# Substitutions in a nanobody against a YlxP-like protein

The starting design was a 124-residue nanobody (VHH) modelled against a YlxP-like protein from Actinomycetes.

Target sequence: MTGPTGRGRVHRDMWIGWIEFDYLLGDVHSLKQKRSVTKPLLAEIRRKFAVSAAEVDHLDLHRRAAIGVTAVSPDRAHLTELLDTVERFGADRPDIQLVATRRRQISSYDID

Starting design: EVQLVESGGGLVRAGGSLRLSCAASLRTFSNITNIVGWFRQDPGKEREFVAAIDWSAEWTSYPDSVKGRFTISKDNARNAVYLQMNNLKPEDTAVYYCAVLRITLGAFSAKLYWGQGTQVTVSS

Every structure and binding effect described here was computed, not measured. Residues are numbered sequentially along each chain, not by an antibody scheme.

The nanobody's CDR3 lay across the target's strands, with binder L101, I103, L105 and F108 covering a largely nonpolar surface around target I16 and W18. CDR2 sat near target S52 and V72, while framework F49 packed against target M14 and P74 and formed a backbone hydrogen bond with target R12. Each variant was compared with the parent sequence, the best design up to that point.

## N31V, S61L and L101F

Binder N31 in CDR1 grazed target V56, S61 in CDR2 grazed target S73 and P74, and L101 packed against target M14 and I16. The three substitutions were evaluated together, and the predicted effect on binding was unfavorable.

V31 found no steady contact, although L61 packed against target V72, S73 and P74. F101 exchanged target M14 for I111, and binder F108 lost its backbone hydrogen bond to target R104. The larger ring may have displaced CDR3, but its effect was not isolated.

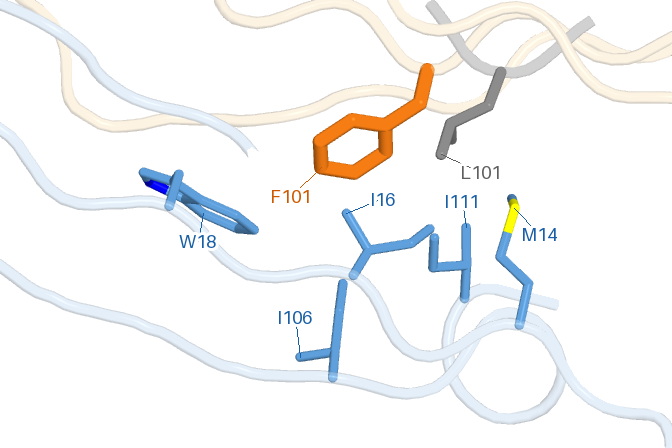
L101F is shown near target M14, I16 and I111, with the old side chain gray, the new one orange and target residues blue. Each close-up shows one of several predicted models, with close polar atoms joined by dashes; the text follows the consensus of the predictions, so the two can differ.

## N31M and G106N

This variant changed the peripheral N31 and also CDR3 residue G106, whose backbone hydrogen-bonded to target R102. According to the prediction, the pair made the binder far worse at holding the target.

No reliable pose emerged. Glycine permits backbone angles that other residues adopt less readily, so its loss may have strained the loop, though N31M could also have contributed.

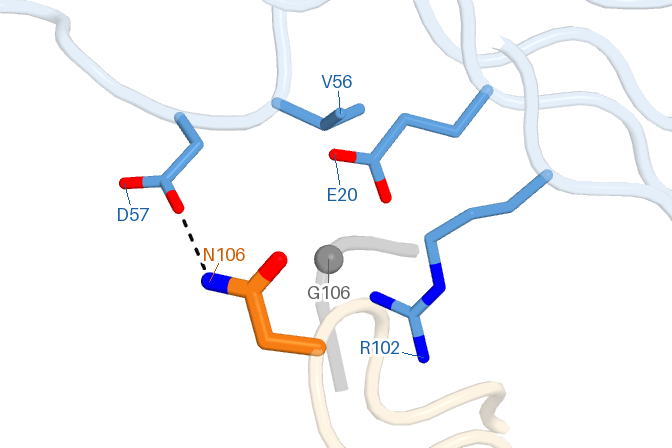
G106N is shown with target E20, V56 and R102.

## I103D and F108L

Binder I103 packed against target I16, W18 and T70, while F108 touched target W18, E20 and R102 through R104. Following I103D and F108L, the binder was predicted to bind far more weakly.

The complex could not be modelled with confidence. Burying aspartate against nonpolar side chains is costly and offers a likely explanation, but F108L was not tested separately.

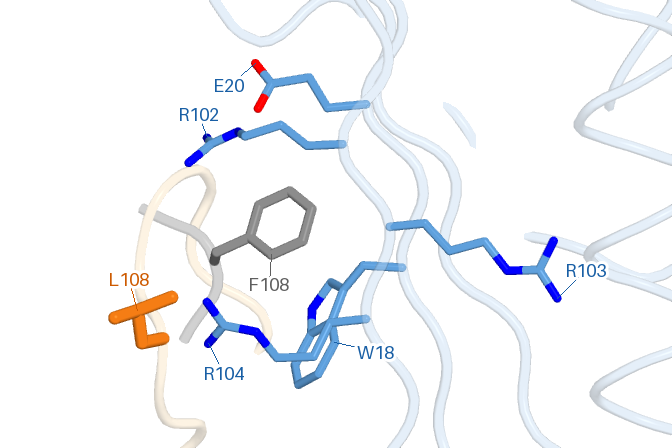
F108L, overlaid on the parent's pose, is shown with target W18, E20 and R102 through R104.

## N31L and D54F

N31L altered the light contact with target V56, and D54F replaced a CDR2 residue that hydrogen-bonded to target S52. The computed verdict on this pair was strongly unfavorable.

Again the binder had no dependable placement. A phenyl ring cannot replace the aspartate's hydrogen bond and might have crowded the site, although either substitution could have been responsible.

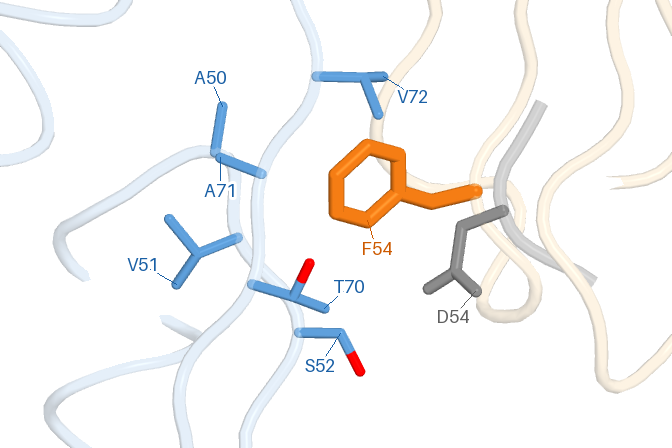
D54F is shown with target A50, V51, S52 and V72.

## F108M

Binder F108 lay between target W18, E20 and the R102 to R104 strand, bonding to R104 through the backbone. According to the prediction, F108M made the binder better at holding the target, and the variant became the parent sequence.

M108 kept that hydrogen bond and packed against target W18, R102 and R103, but no longer reached E20. Binder P63 gained contact with target P74 and binder L112 with target S108, while binder L105 left target G68. The flexible methionine probably fitted this space more comfortably than a rigid ring.

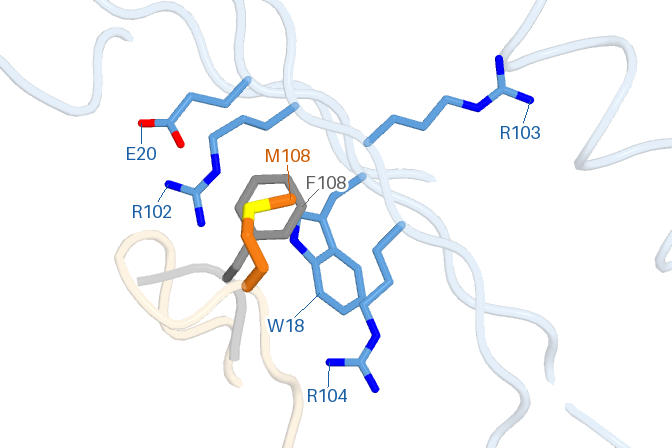
F108M is shown with target W18, E20 and R102 through R104.

## L112I

In the new parent, CDR3 residue L112 packed against target M14, S108 and I111. Following L112I, the binder was expected to bind more weakly.

Of those partners, I112 retained only target I111. Isoleucine branches nearer the backbone, which probably limited its reach. A new hydrogen bond from binder T33 to target T70 and renewed contact between binder L105 and target G68 did not compensate.

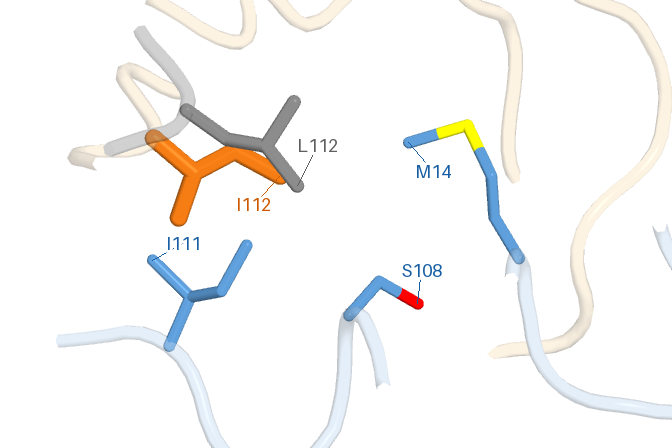
L112I is shown with target M14, S108 and I111.

## D54E, L105W and L112I

Binder D54 hydrogen-bonded to target S52, L105 touched target W18 and V56, and L112 lay against target M14, S108 and I111. The combined effect of the three substitutions on binding was predicted to be favorable, and all were carried forward.

W105 spread across target W18, I19, E20, V56, G68 and V69 and made a backbone hydrogen bond to target R102. E54 merely packed against target S52, and I112 again touched only target I111. Elsewhere, binder S30 reached target L59 and binder L101 reached target I111, while binder W59 left target A50. Since L112I alone had been unfavorable, the broad indole ring was the likeliest source of the gain.

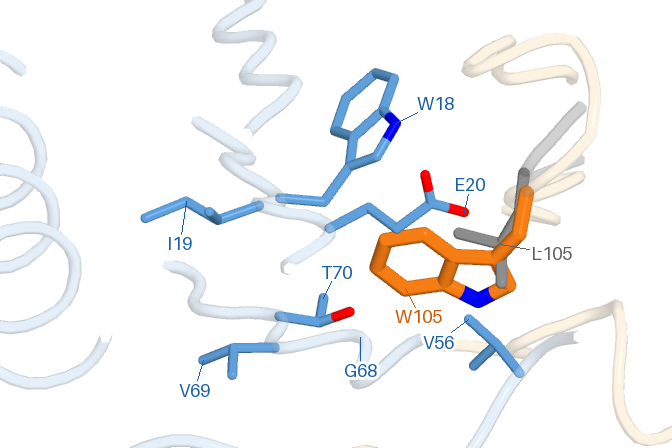
L105W is shown with target W18, I19, E20, V56, G68 and V69.

## N31S, L101E and G106E

Binder N31 still grazed target V56, L101 rested on target M14, I16 and I111, and G106 bonded through its backbone to target R102. The prediction was that these substitutions left the binder far worse at holding the target.

No credible pose was found. E101 would have brought charge into a nonpolar patch, while E106 removed the glycine and added an acid near target E20. Either could account for the result.

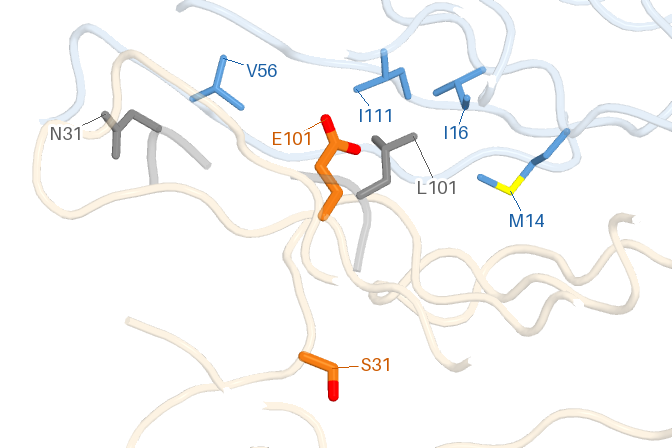
L101E and N31S, overlaid on the parent's pose, are shown with target M14, I16, V56 and I111.

## S61M, I103V and A110Y

In the parent, binder S61 touched target V72, I103 touched target W18, and A110 sat against target W18 and I111. With all three replaced, modelled binding was weaker.

The pose shifted. V103 stayed on target W18, M61 moved to target S73 and P74, and Y110 added target R104 and I106. Binder R47 gained a salt bridge with target D112, but binder W105 lost target I19 and binder W59 lost target V51. The tyrosine may have been too large for the original seating.

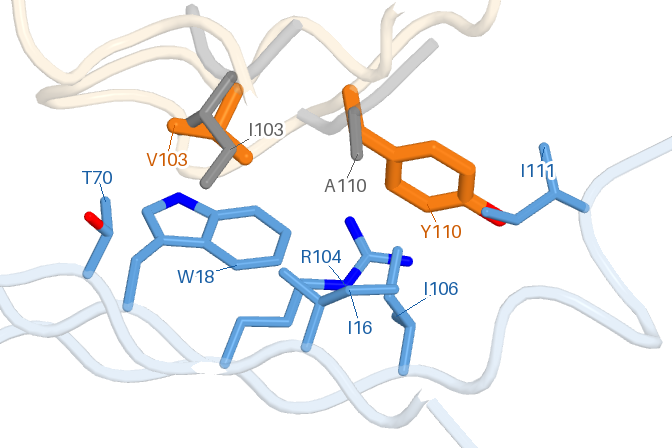
A110Y and I103V are shown with target I16, W18, R104, I106 and I111.

## S30P

Binder S30 in CDR1 packed against target loop residue L59. S30P was evaluated alone, and the computed effect on binding was about neutral, so the parent sequence was retained.

P30 kept the same contact, and binder W59 regained target A50. This edge position apparently tolerated a more rigid residue without benefiting from it.

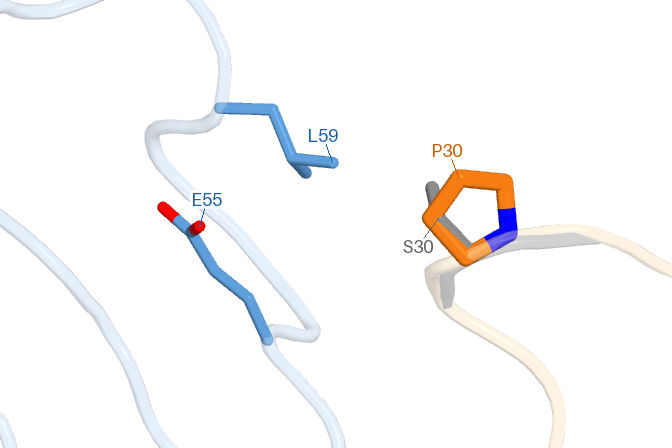
S30P is shown with target E55 and L59.

## T33Q, I35V and S109Y

Binder T33 and S109 lightly touched target T70 and W18, respectively, and binder I35 packed against target V72. According to the prediction, the variant was worse at holding the target.

Q33 had no stable partner, V35 added target M14, and Y109 still only brushed target W18. Binder I32 gained contacts with target S52 through A54, but binder W105 lost both target I19 and its hydrogen bond to target R102. Gains at CDR1 seemed to come at the expense of CDR3.

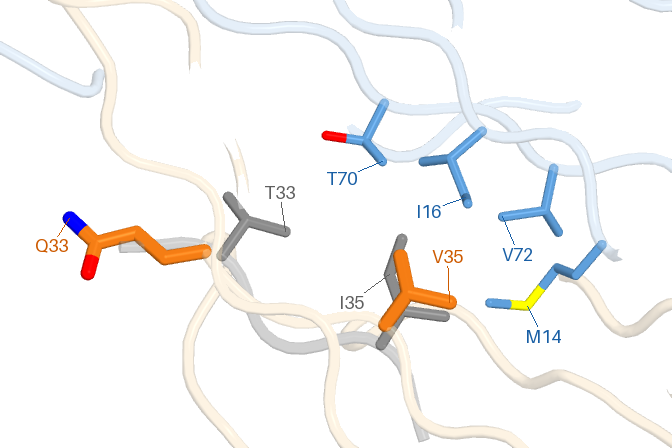
I35V and T33Q are shown with target M14, I16, T70 and V72.

## S61E and A110P

Binder S61 lay against target V72, and A110 against target W18 and I111. Following S61E and A110P, the binder was predicted to bind more weakly.

Both new residues touched more of the target, E61 adding S73 and P74, and P110 adding I106. Binder G106 gained a backbone hydrogen bond to target E20, while binder W105 lost its bond to target R102. Proline may have reshaped the loop, though the glutamate's part remained unresolved.

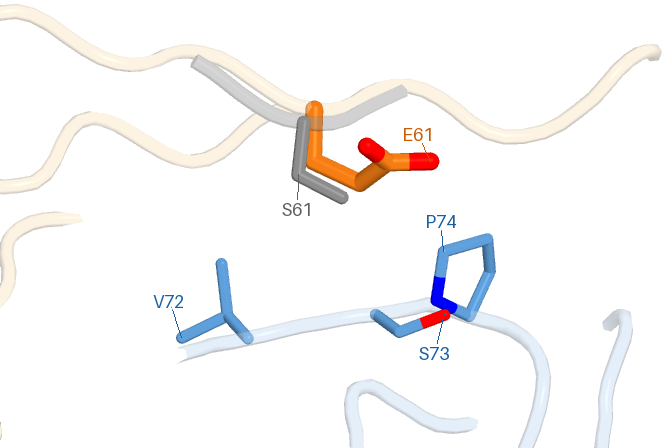
S61E is shown with target V72, S73 and P74.

## S30A, A52I and L101R

Binder S30 touched target L59, A52 in CDR2 skimmed target M14 and V72, and L101 occupied the patch formed by target M14, I16 and I111. The predicted effect of replacing them was strongly unfavorable.

The variant had no trustworthy pose. Like glutamate before it, arginine probably suited the nonpolar patch poorly, although the bulkier I52 might also have interfered.

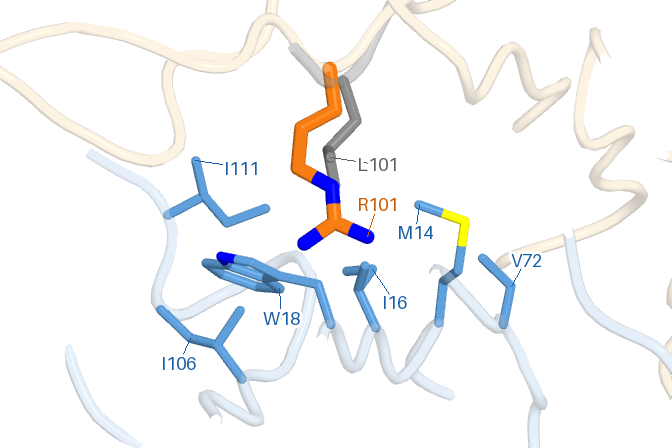
L101R, overlaid on the parent's pose, is shown with target M14, I16, W18 and I111.

## W105L

Binder W105 spanned target W18 through E20, V56, G68 and V69, with a backbone bond to target R102. According to the prediction, restoring leucine made the binder far worse at holding the target.

L105 reached only target W18 and V56, the hydrogen bond disappeared, and binder S30 left target L59. This single reversal isolated the tryptophan's contribution and suggested that leucine was too small to cover the site.

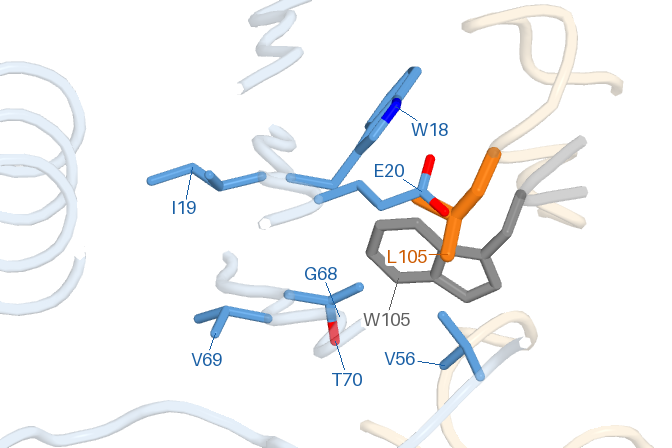
W105L is shown with target W18, I19, E20, V56, G68 and V69.

## T33Q, A57I and L101F

Binder T33 grazed target T70, A57 in CDR2 packed against target S52, and L101 touched target M14, I16 and I111. After these substitutions, binding was computed to be weaker.

Q33 again lacked a steady contact, I57 stayed on target S52, and F101 added target S108. As in the earlier T33Q variant, binder I32 gained contacts while binder W105 lost target I19 and its bond to target R102. The recurrence pointed toward T33Q, but L101F had also appeared in an unfavorable variant.

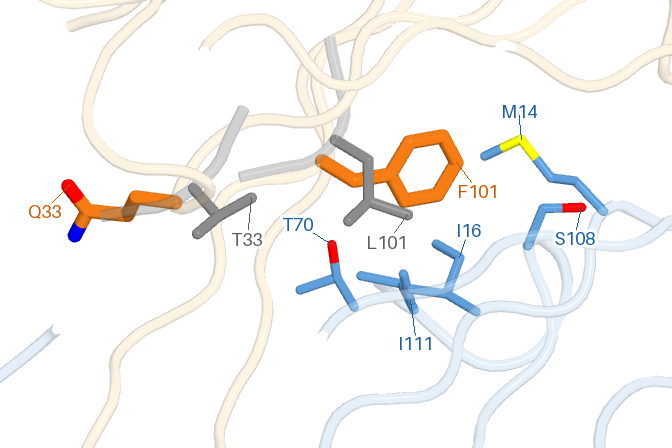
L101F and T33Q are shown with target M14, I16, T70, S108 and I111.

## A57S and L101V

Binder A57 offered only a methyl group to target S52, and L101 lay on target M14, I16 and I111. The pair was evaluated for its effect on binding, and the prediction was favorable, so both substitutions were kept.

S57 hydrogen-bonded to target S52, restoring a type of interaction lost with D54E. V101 held target I16 and I111 but released M14, and binder W59 regained target A50. The new bond, the more compact side chain or both may have helped.

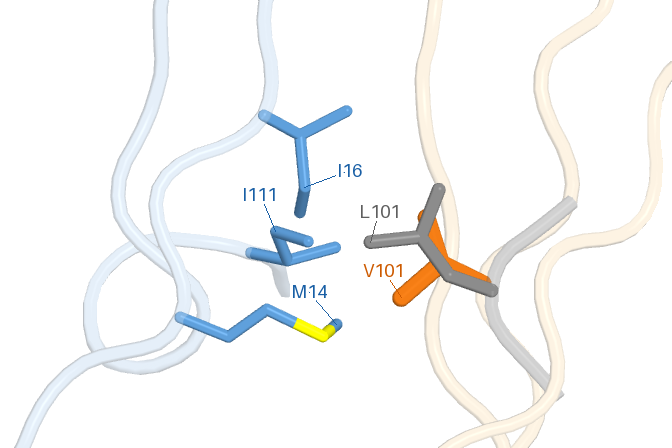
L101V is shown with target M14, I16 and I111.

## The resulting design

This last variant was the best overall, carrying D54E, A57S, L101V, L105W, F108M and L112I. Its interface was modelled with confidence, and it was predicted to bind far better than the starting design.

Final design: EVQLVESGGGLVRAGGSLRLSCAASLRTFSNITNIVGWFRQDPGKEREFVAAIEWSSEWTSYPDSVKGRFTISKDNARNAVYLQMNNLKPEDTAVYYCAVVRITWGAMSAKIYWGQGTQVTVSS

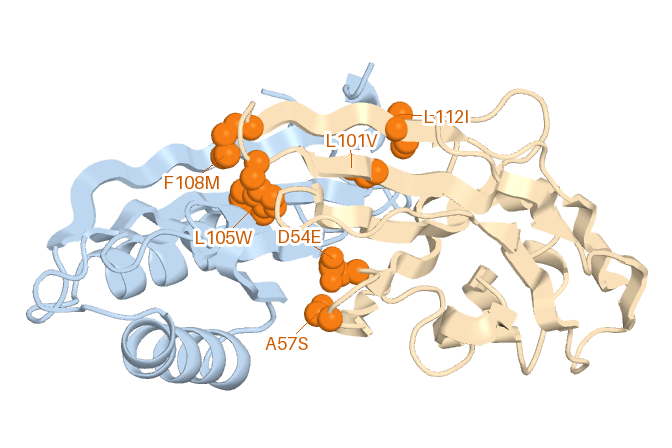
The whole final complex is shown with the target pale blue, the binder pale orange and the substituted side chains as orange spheres.

## What the target wants from a binder

The predictions favored nonpolar CDR3 side chains gathered around target W18. The clearest preferences were for a broad tryptophan at binder position 105, reaching target V56, G68 and V69, and for methionine over phenylalanine at 108, beside target R102 to R104. On evidence from combined substitutions, they also favored a compact nonpolar residue at binder 101, isoleucine at 103, glycine at 106, alanine at 110 and a small hydrogen-bonding residue at 57 facing target S52. Framework F49 supported the other side of the interface throughout the retained designs' span from start to finish, at target M14 and P74. Binder I112 was carried along despite being unfavorable when introduced alone.

The predictions argued against variants that placed charge at binder 101 or 103, added bulk at 101 or 110, or replaced G106. Extra contacts from CDR1 or binder position 61 brought no predicted gain in variants that disturbed the CDR3 backbone hydrogen bonds to target R102 or R104.